The site on this DUF1877 domain-containing protein from Burkholderiales poses a mixed chemical problem. Much of it is glycine-rich loop, offering bare backbone to pair with, while tyrosines, a tryptophan and several aliphatic side chains offer surface to bury. A binder has to do both without crowding the loops. All the structures and binding outcomes here are computational predictions, not experimental measurements.

Target: MGMTASFVALTQETLEALKAAPETAADHFMAQIGGDAEDRVLDIDKAWHGLHFLMTHEAYGGGGPLSLPILGGTAIGDDMGYGAPRYLGAPQVKEAAEALAALPVDELRQRFKPAELEEAYIYPTGIWEDEGDEAFEYLAHWYAQLQLFYAAAAGRGDAMLLAIL

The binder is a nanobody, numbered sequentially rather than by an antibody scheme.

Starting design: DVQLQESGGGSVQAGGSLTLSCTASGLINNILLMGWYRQAPGKERELIATIWGRGYPLYKDSVQGRFIITRDNTGDNTKSTVTLQMNRLKPEDTAVYYCNTAVIGDSEKTWGQGTRVTVSS

Folding the sequences together gives this model.
């Protein structure tokens, strides 16, 4: 119940195979999430929209490398319900990882202004002013996980698939 | 690149119903959400309903239970249409209604031109 964002790290070789048969991307994504590759899969729960907004100050877009980790990438294959899966090539994963590493959680806290999130209709709507600091601590938890996940993926030279489920 | 076509506005007496429609065409496979805003004379534009994907609707309290938003893809998935069924209309629902869509990766929402709804007492 609710929209979550999931990430699958994969080799550039595997990404190239998916790009050659894009209709297979959704099934590949779902198989990885259901499998045993814990260090190659991340689910940041419902934190995706709040984090993207704090990172970019945009609800859905934004510029620069901080726009890549959550709502960036290139669509591949068919709509899974909340858009198609999207991919980042290995150079983009490295760029995203470096941008995340350069943005400490304390700076993210300074950006957290609940009224701005409510005005931008950031999912889940209506919780930001009511929960205040607790909502930020929720975001901060998942932000730390996102930073670590991208750093590890970049360190392996991985590409990424990402989707909202 | 997404283009929007709105329809369905008009005048109705209080208690009546209207259906608004908005069809998106072009590159629709990355549309994350579609929705409706309205702007009454002398008031701020307000979000009244959105639908994320094709099955996760959210409503402003003032329309909850009276308005129903749905979305469906047509034309071999080349078009996506959002529909707002407005029931038990009240004079305070009088406004210009705007369709919008948010595309993943797009910094700006795409807006329709607006359609007028007038509800008389």
């Amino acid at each position: 119940m609710g929209m979550t964002a999931s990430f699958v790290a994969l080799t550039q070789e595997t990404l190239e195979a998916l790009k050659a048969a894009p209709e297979t991307a959704a099934d590949h994504f779902m198989a990885q999430i259901g499998g045993d590759a814990e260090d190659r899969v991340l689910d940041i729960d419902k934190a995706w929209h709040g984090l993207h907004f704090l990172m970019t100050h945009e609800a859905y877009g934004g510029g620069g490398p901080l726009s890549l980790p959550i709502l960036g990438g290139t669509a591949i294959g068919d709509d899974m319900g909340y858009g198609a899966p999207r991919y980042l090539g290995a150079p983009q994963v490295k760029e995203a990882a470096e941008a995340l590493a350069a943005l400490p959680v304390d700076e993210l806290r300074q950006r957290f202004k609940p009224a701005e999130l409510e005005e931008a209709y950031i999912y889940p709507t209506g919780i930001w002013e009511d929960e205040g600091d607790e909502a930020f601590e929720y975001l901060a938890h998942w932000y730390a996980q996102l930073q670590l996940f991208y750093a590890a993926a970049a360190g392996r030279g991985d590409a990424m698939l990402l989707a909202i489920l | 690149d997404v283009q929007l076509q709105e329809s369905g506005g008009g005048s109705v007496q209080a208690g009546g119903s209207l259906t608004l429609s908005c069809t998106a065409s072009g590159l629709i496979n990355n549309i994350l959400l579609m929705g409706w805003y309205r702007q009454a004379p002398g008031k701020e534009r307000e979000l009244i309903a959105t639908i994320w994907g094709r099955g996760y609707p959210l409503y402003k309290d003032s329309v909850q239970g009276r308005f129903i938003i749905t979305r469906d893809n047509t034309g071999d998935n080349t078009k996506s249409t959002v529909t707002l069924q407005m029931n038990r209309l009240k004079p305070e629902d009088t406004a210009v209604y705007y369709c919008n869509t948010a595309v993943i990766g797009d910094s700006e929402k795409t807006w329709g031109q607006g359609t007028r709804v007038t509800v008389s007492s």

Initially, the binder's L32, L33 and W52 gather around the target's Y60, while its framework residues Y37 and L47 rest on the target's Y121. Each step modifies the parent sequence, meaning the best design so far. Replacements always refer to the binder.

## Step 1: positions 32 and 102

The replacements are L to P at position 32 in CDR1 and A to G at position 102 in CDR3. L32 lies against the target's W48, Y60 and I164, and A102 also meets Y60. Per the model, the pair probably lowers affinity. The variant has no reliable placement on the target. Both changes trim nonpolar surface near Y60 and alter backbone flexibility, so either could be responsible.

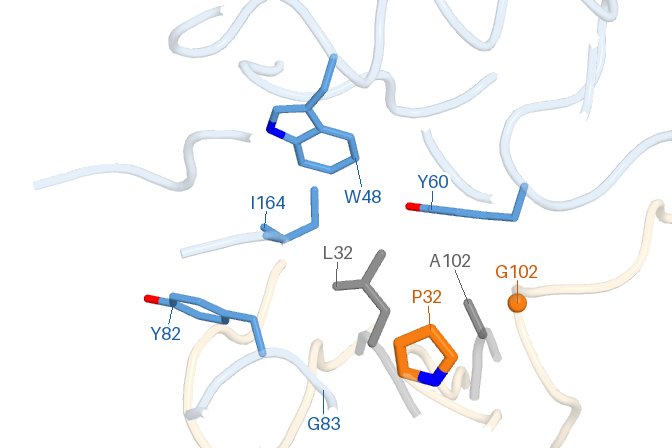
L to P at position 32 and A to G at position 102 near target W48, Y60 and I164, with old side chains gray, new ones orange and target residues blue. Here and below, any dashes link polar atoms that lie close in one sampled model; the discussion ignores those that don't recur across predictions.

## Step 2: position 30

Next is N to D at position 30, a CDR1 residue that grazes the target's A75. Against the parent sequence, predicted binding is weaker, and the docking is uncertain. Aspartate keeps the shape but adds a charge, which may be costly beside a nonpolar alanine.

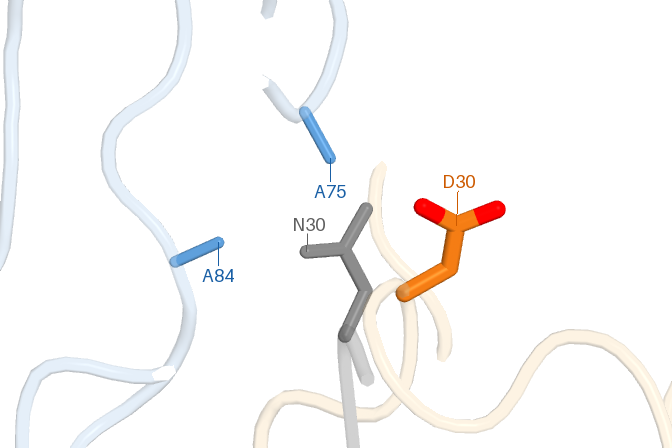
N to D at position 30, beside target A75 and A84.

## Step 3: positions 33 and 107

This step pairs L to F at position 33 with S to P at position 107. L33 rests on the target's Y60, and S107, in CDR3, hydrogen-bonds to the backbone of target G62. The variant probably binds less strongly, according to the model, which finds no dependable arrangement. Proline has no hydroxyl for that bond, and phenylalanine may be too bulky.

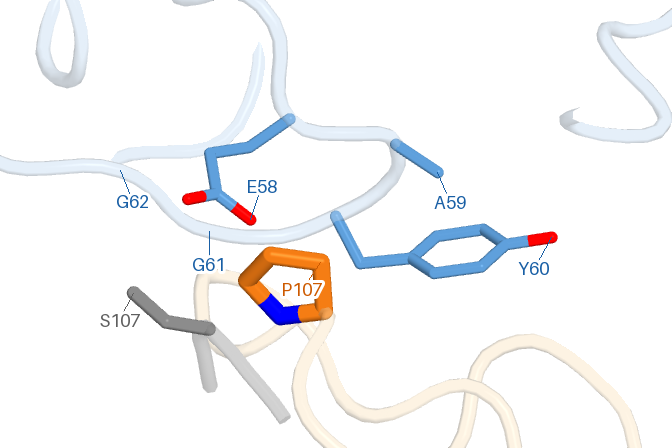
S to P at position 107, overlaid on the parent's pose near target E58, Y60 and G62.

## Step 4: position 53

Here the replacement is G to N at position 53, where CDR2 brushes the target's G81 and Y82. Following this change, the binder is predicted to bind more weakly. Its position on the target is unresolved, but a side chain plausibly crowds an approach that glycine allows.

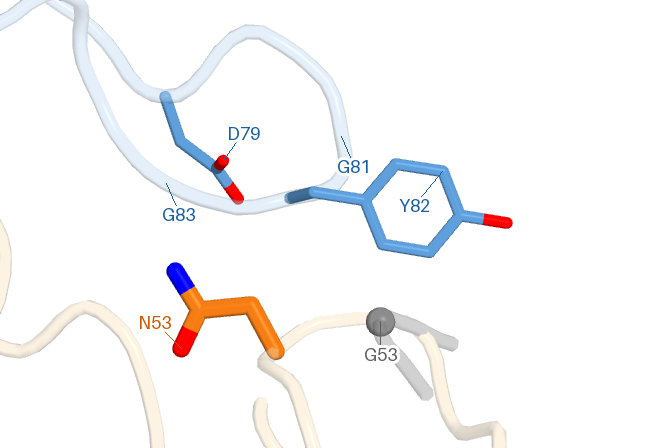
G to N at position 53, facing target D79, G81 and Y82.

## Step 5: positions 104 and 107

CDR3 receives I to V at position 104 and S to T at position 107. I104 nestles against the target's L71 and R86, while S107 bonds to its G62 backbone. In this variant, the modelled association is weaker than in the parent sequence, with no convincing geometry. Valine may fall short of its partners, or threonine's methyl may hinder the hydrogen bond.

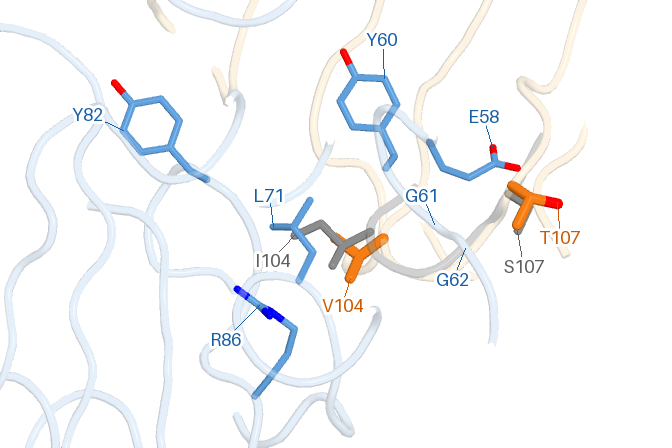
I to V at position 104 and S to T at position 107, overlaid on the parent's pose near target G62, L71 and R86.

## Step 6: positions 56 and 106

The replacements are Y to F at position 56 in CDR2 and D to S at position 106 in CDR3. Y56 lies on the target's M3 and Y123, and D106 skims its Y60 and G61. The model suggests that these probably reduce affinity. No trustworthy complex emerges, and the old contacts do not explain the loss, since the ring survives and D106 is peripheral.

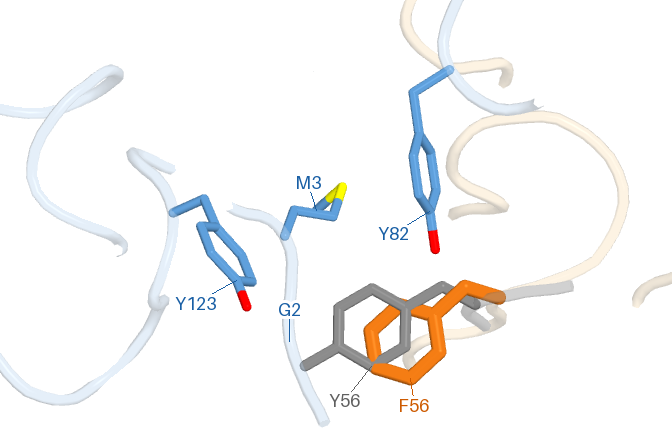
Y to F at position 56, overlaid on the parent's pose near target M3 and Y123.

## Step 7: positions 29 and 32

CDR1 takes N to Y at position 29 and L to Q at position 32. N29 pairs backbone to backbone with the target's A84, and L32 contacts its W48, Y60 and I164. Compared with the parent sequence, computed binding is weaker, and the placement is doubtful. Glutamine brings a polar amide into a hydrophobic patch, though the large tyrosine could also disturb the loop.

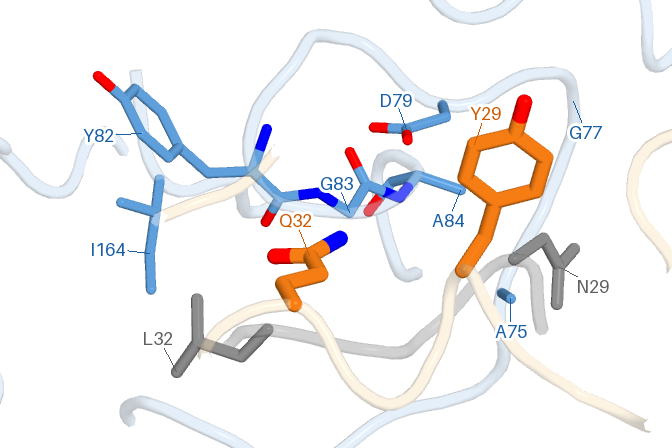
N to Y at position 29 and L to Q at position 32, overlaid on the parent's pose near target Y82, A84 and I164.

## Step 8: positions 33 and 56

Now come L to I at position 33 and Y to R at position 56. L33 touches the target's Y60, and Y56 its M3 and Y123. This variant is expected to bind less strongly, and it settles into no clear orientation. Arginine trades a flat ring for a flexible, charged chain, while isoleucine branches nearer the backbone. Either might loosen the packing.

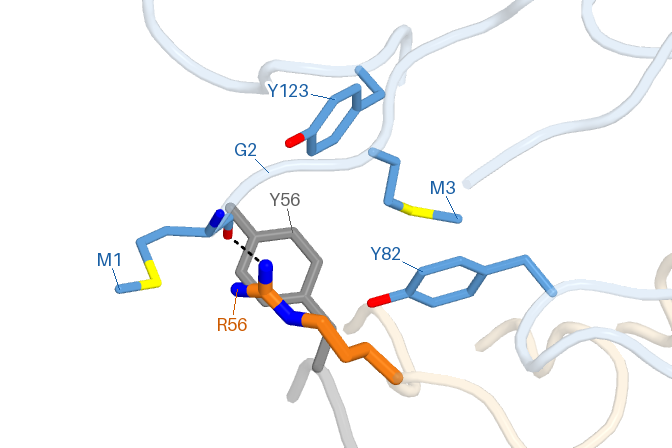
Y to R at position 56, near target M3, Y82 and Y123.

## Step 9: position 104

The single replacement is I to L at position 104, which sits against the target's L71 and R86. After this change, the binder is predicted to hold the target more weakly, without a credible docking. The two residues are isomers, so shape probably matters here as well as hydrophobicity.

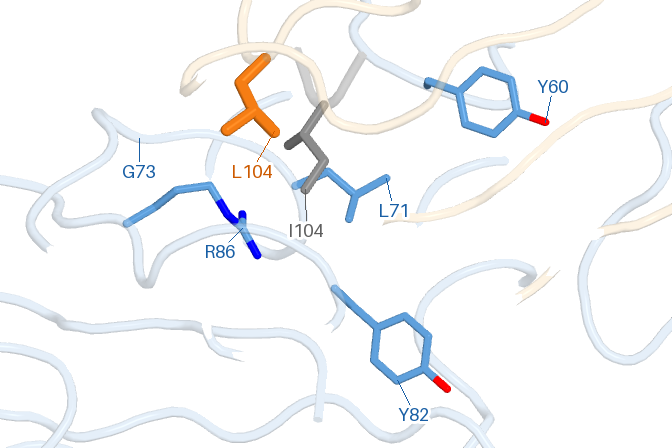
I to L at position 104, near target L71 and R86.

## Step 10: positions 30 and 106

This step combines N to M at position 30 with D to E at position 106. N30 only grazes the target's A75, and D106 its Y60 and G61. In this variant, the predicted association is far stronger, and it becomes the parent sequence.

M30 packs against the target's A75 and the R86 side chain. The binder's neighbouring N29 gains packing on target A84 and a hydrogen bond to the G77 backbone, while E106 stays peripheral. A long nonpolar side chain plausibly anchors CDR1 where asparagine and aspartate cannot, although neither replacement is tested alone.

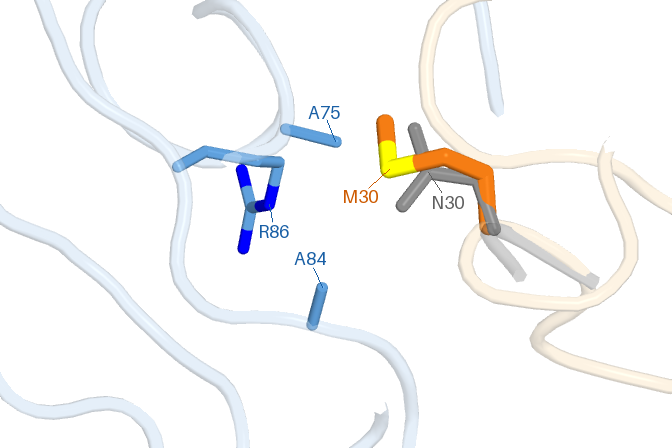
N to M at position 30, beside target A75, A84 and R86.

## Step 11: positions 32 and 52

The replacements are L to P at position 32 and W to H at position 52. In the current parent sequence, L32 meets the target's W48, Y60, Y82 and I164, and W52, in CDR2, spans its M3, W48, H49, Y60, Y121 and Y123. Per the model, affinity probably drops sharply. No reliable complex is found. Both new side chains are smaller, which likely hollows out the hydrophobic centre of the interface.

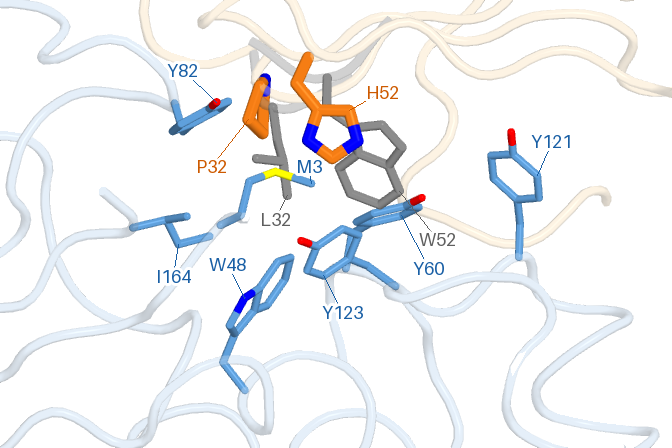
L to P at position 32 and W to H at position 52, overlaid on the parent's pose near target W48, Y60 and Y123.

## Step 12: positions 53 and 109

Here G to D at position 53 accompanies K to G at position 109. G53 lightly touches the target's G81 and Y82, and K109, in CDR3, its Y60. Relative to the parent sequence, modelled binding is much weaker, and the geometry is uncertain. Aspartate adds bulk and negative charge near the target's D79, while the new glycine may slacken CDR3.

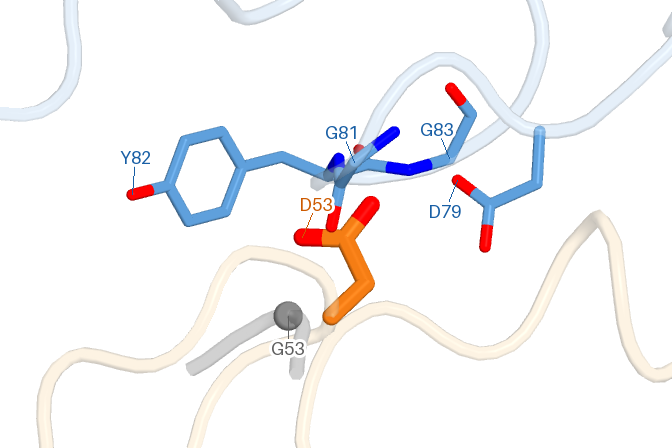
G to D at position 53, overlaid on the parent's pose near target D79, G81 and Y82.

## Step 13: positions 58 and 106

Next are L to F at position 58 and E to Q at position 106. L58, in CDR2, just reaches the target's Y121 and T125, and E106 its Y60 and G61. The variant probably binds more strongly, by the model's estimate, and both replacements are carried forward. The new residues make the same glancing contacts, which leaves the gain unexplained. Removing a negative charge near an acidic target could contribute.

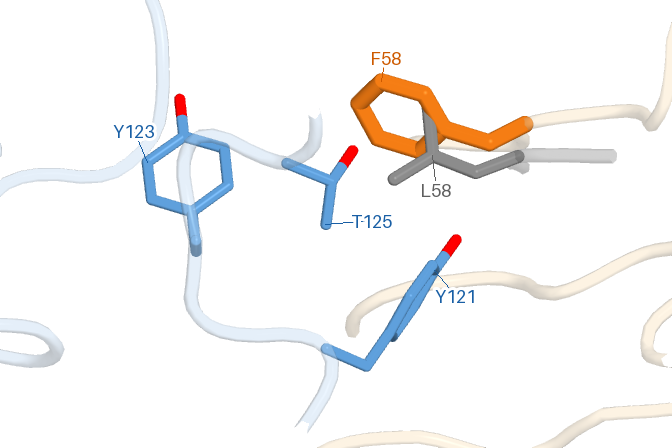
L to F at position 58, near target Y121 and T125.

## Step 14: position 58

The replacement is F to Q at position 58, where the ring makes only slight contact with the target's Y121 and T125. Following this change, the binder is predicted to bind more strongly, giving a new parent sequence. Q58 hydrogen-bonds to both residues. Their hydroxyls offer an amide partners that neither leucine nor phenylalanine can use in this way, which likely accounts for the gain.

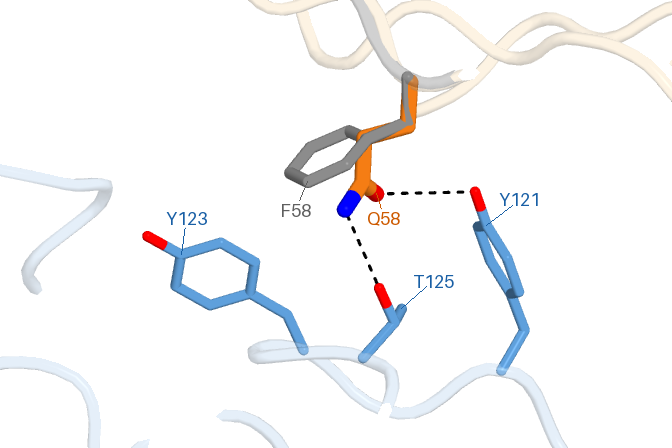
F to Q at position 58, near target Y121 and T125.

## Step 15: positions 32 and 107

This step joins L to P at position 32 with S to P at position 107. L32 fits among the target's W48, Y60, Y82 and I164, and S107 now hydrogen-bonds to its E58 as well as the G62 backbone. In this variant, the computed association is far weaker than in the parent sequence.

P32 merely brushes target Y60 and Y82, and P107 loses the hydrogen bonds. The binder's W52 picks up packing on target W48 and Y60, and its Y56 on Y82, but its L33 and T50 let go of target Y121. The interface seems to shift as both anchors weaken.

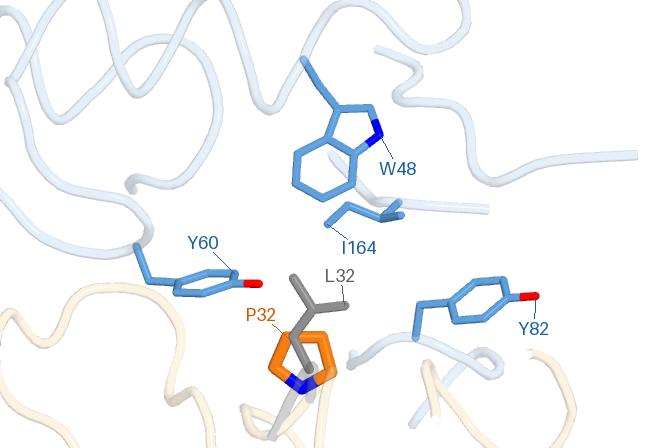
L to P at position 32, among target W48, Y60, Y82 and I164.

## Step 16: position 53

The replacement is G to S at position 53, again in light contact with the target's G81 and Y82. The model indicates that this probably lowers affinity greatly.

S53 does hydrogen-bond to the backbone of both residues, and the binder's N29 and R54 gain contacts along the same target loop. However, its L33 and T50 lose their hold on target Y121. Together with the asparagine and aspartate variants, this suggests that even a small side chain here displaces the binder, at a cost the new bonds do not repay.

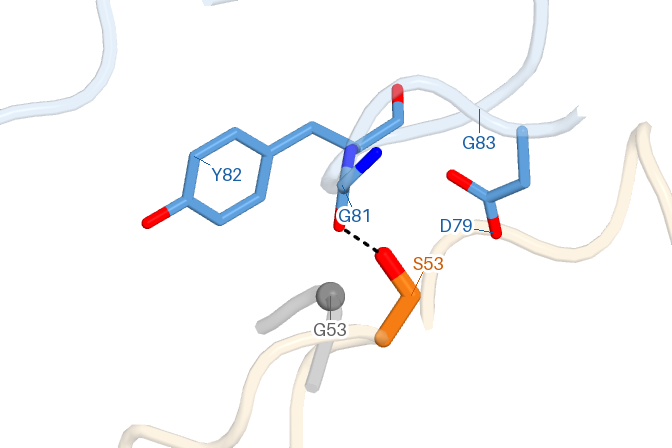
G to S at position 53, facing target G81 and Y82.

## What this target wants

The best design comes from step 14 and carries N to M at position 30, L to Q at position 58 and D to Q at position 106. It is predicted to bind far more strongly than the start, with a confidently modelled interface.

Final design: DVQLQESGGGSVQAGGSLTLSCTASGLINMILLMGWYRQAPGKERELIATIWGRGYPQYKDSVQGRFIITRDNTGDNTKSTVTLQMNRLKPEDTAVYYCNTAVIGQSEKTWGQGTRVTVSS

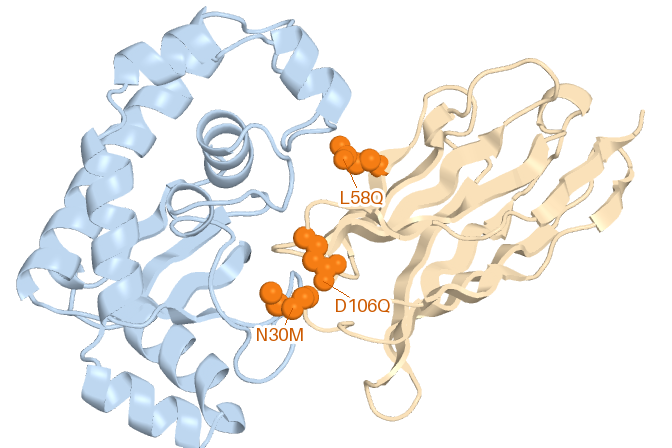
The final complex, with the target pale blue, the binder pale orange and the side chains that differ from the start as orange spheres.

The predictions favor a hydrophobic centre, with the binder's L32 among target W48, Y60, Y82 and I164, and its W52 and Y56 over target M3 and Y123. On the flank by target R86, they favor a long nonpolar residue at binder position 30 and isoleucine at 104. Target Y121 appears to be another anchor, held by the binder's L33, L47 and T50 and by an amide at 58 that also reaches target T125.

Polar contacts complete the modelled fit. The binder's N29 and G105 pair with the backbone of target A84 and Y60, its R54 forms a salt bridge with target D79, and its small S107 bonds to target E58 and G62.

The predictions argue against aspartate at 30, leucine at 104 and replacing the glycine at 53. Proline at 32 or 107 and smaller or more polar residues in the centre also look unfavorable, though these appear only in combinations. A new hydrogen bond seems worthwhile when it leaves the existing packing in place.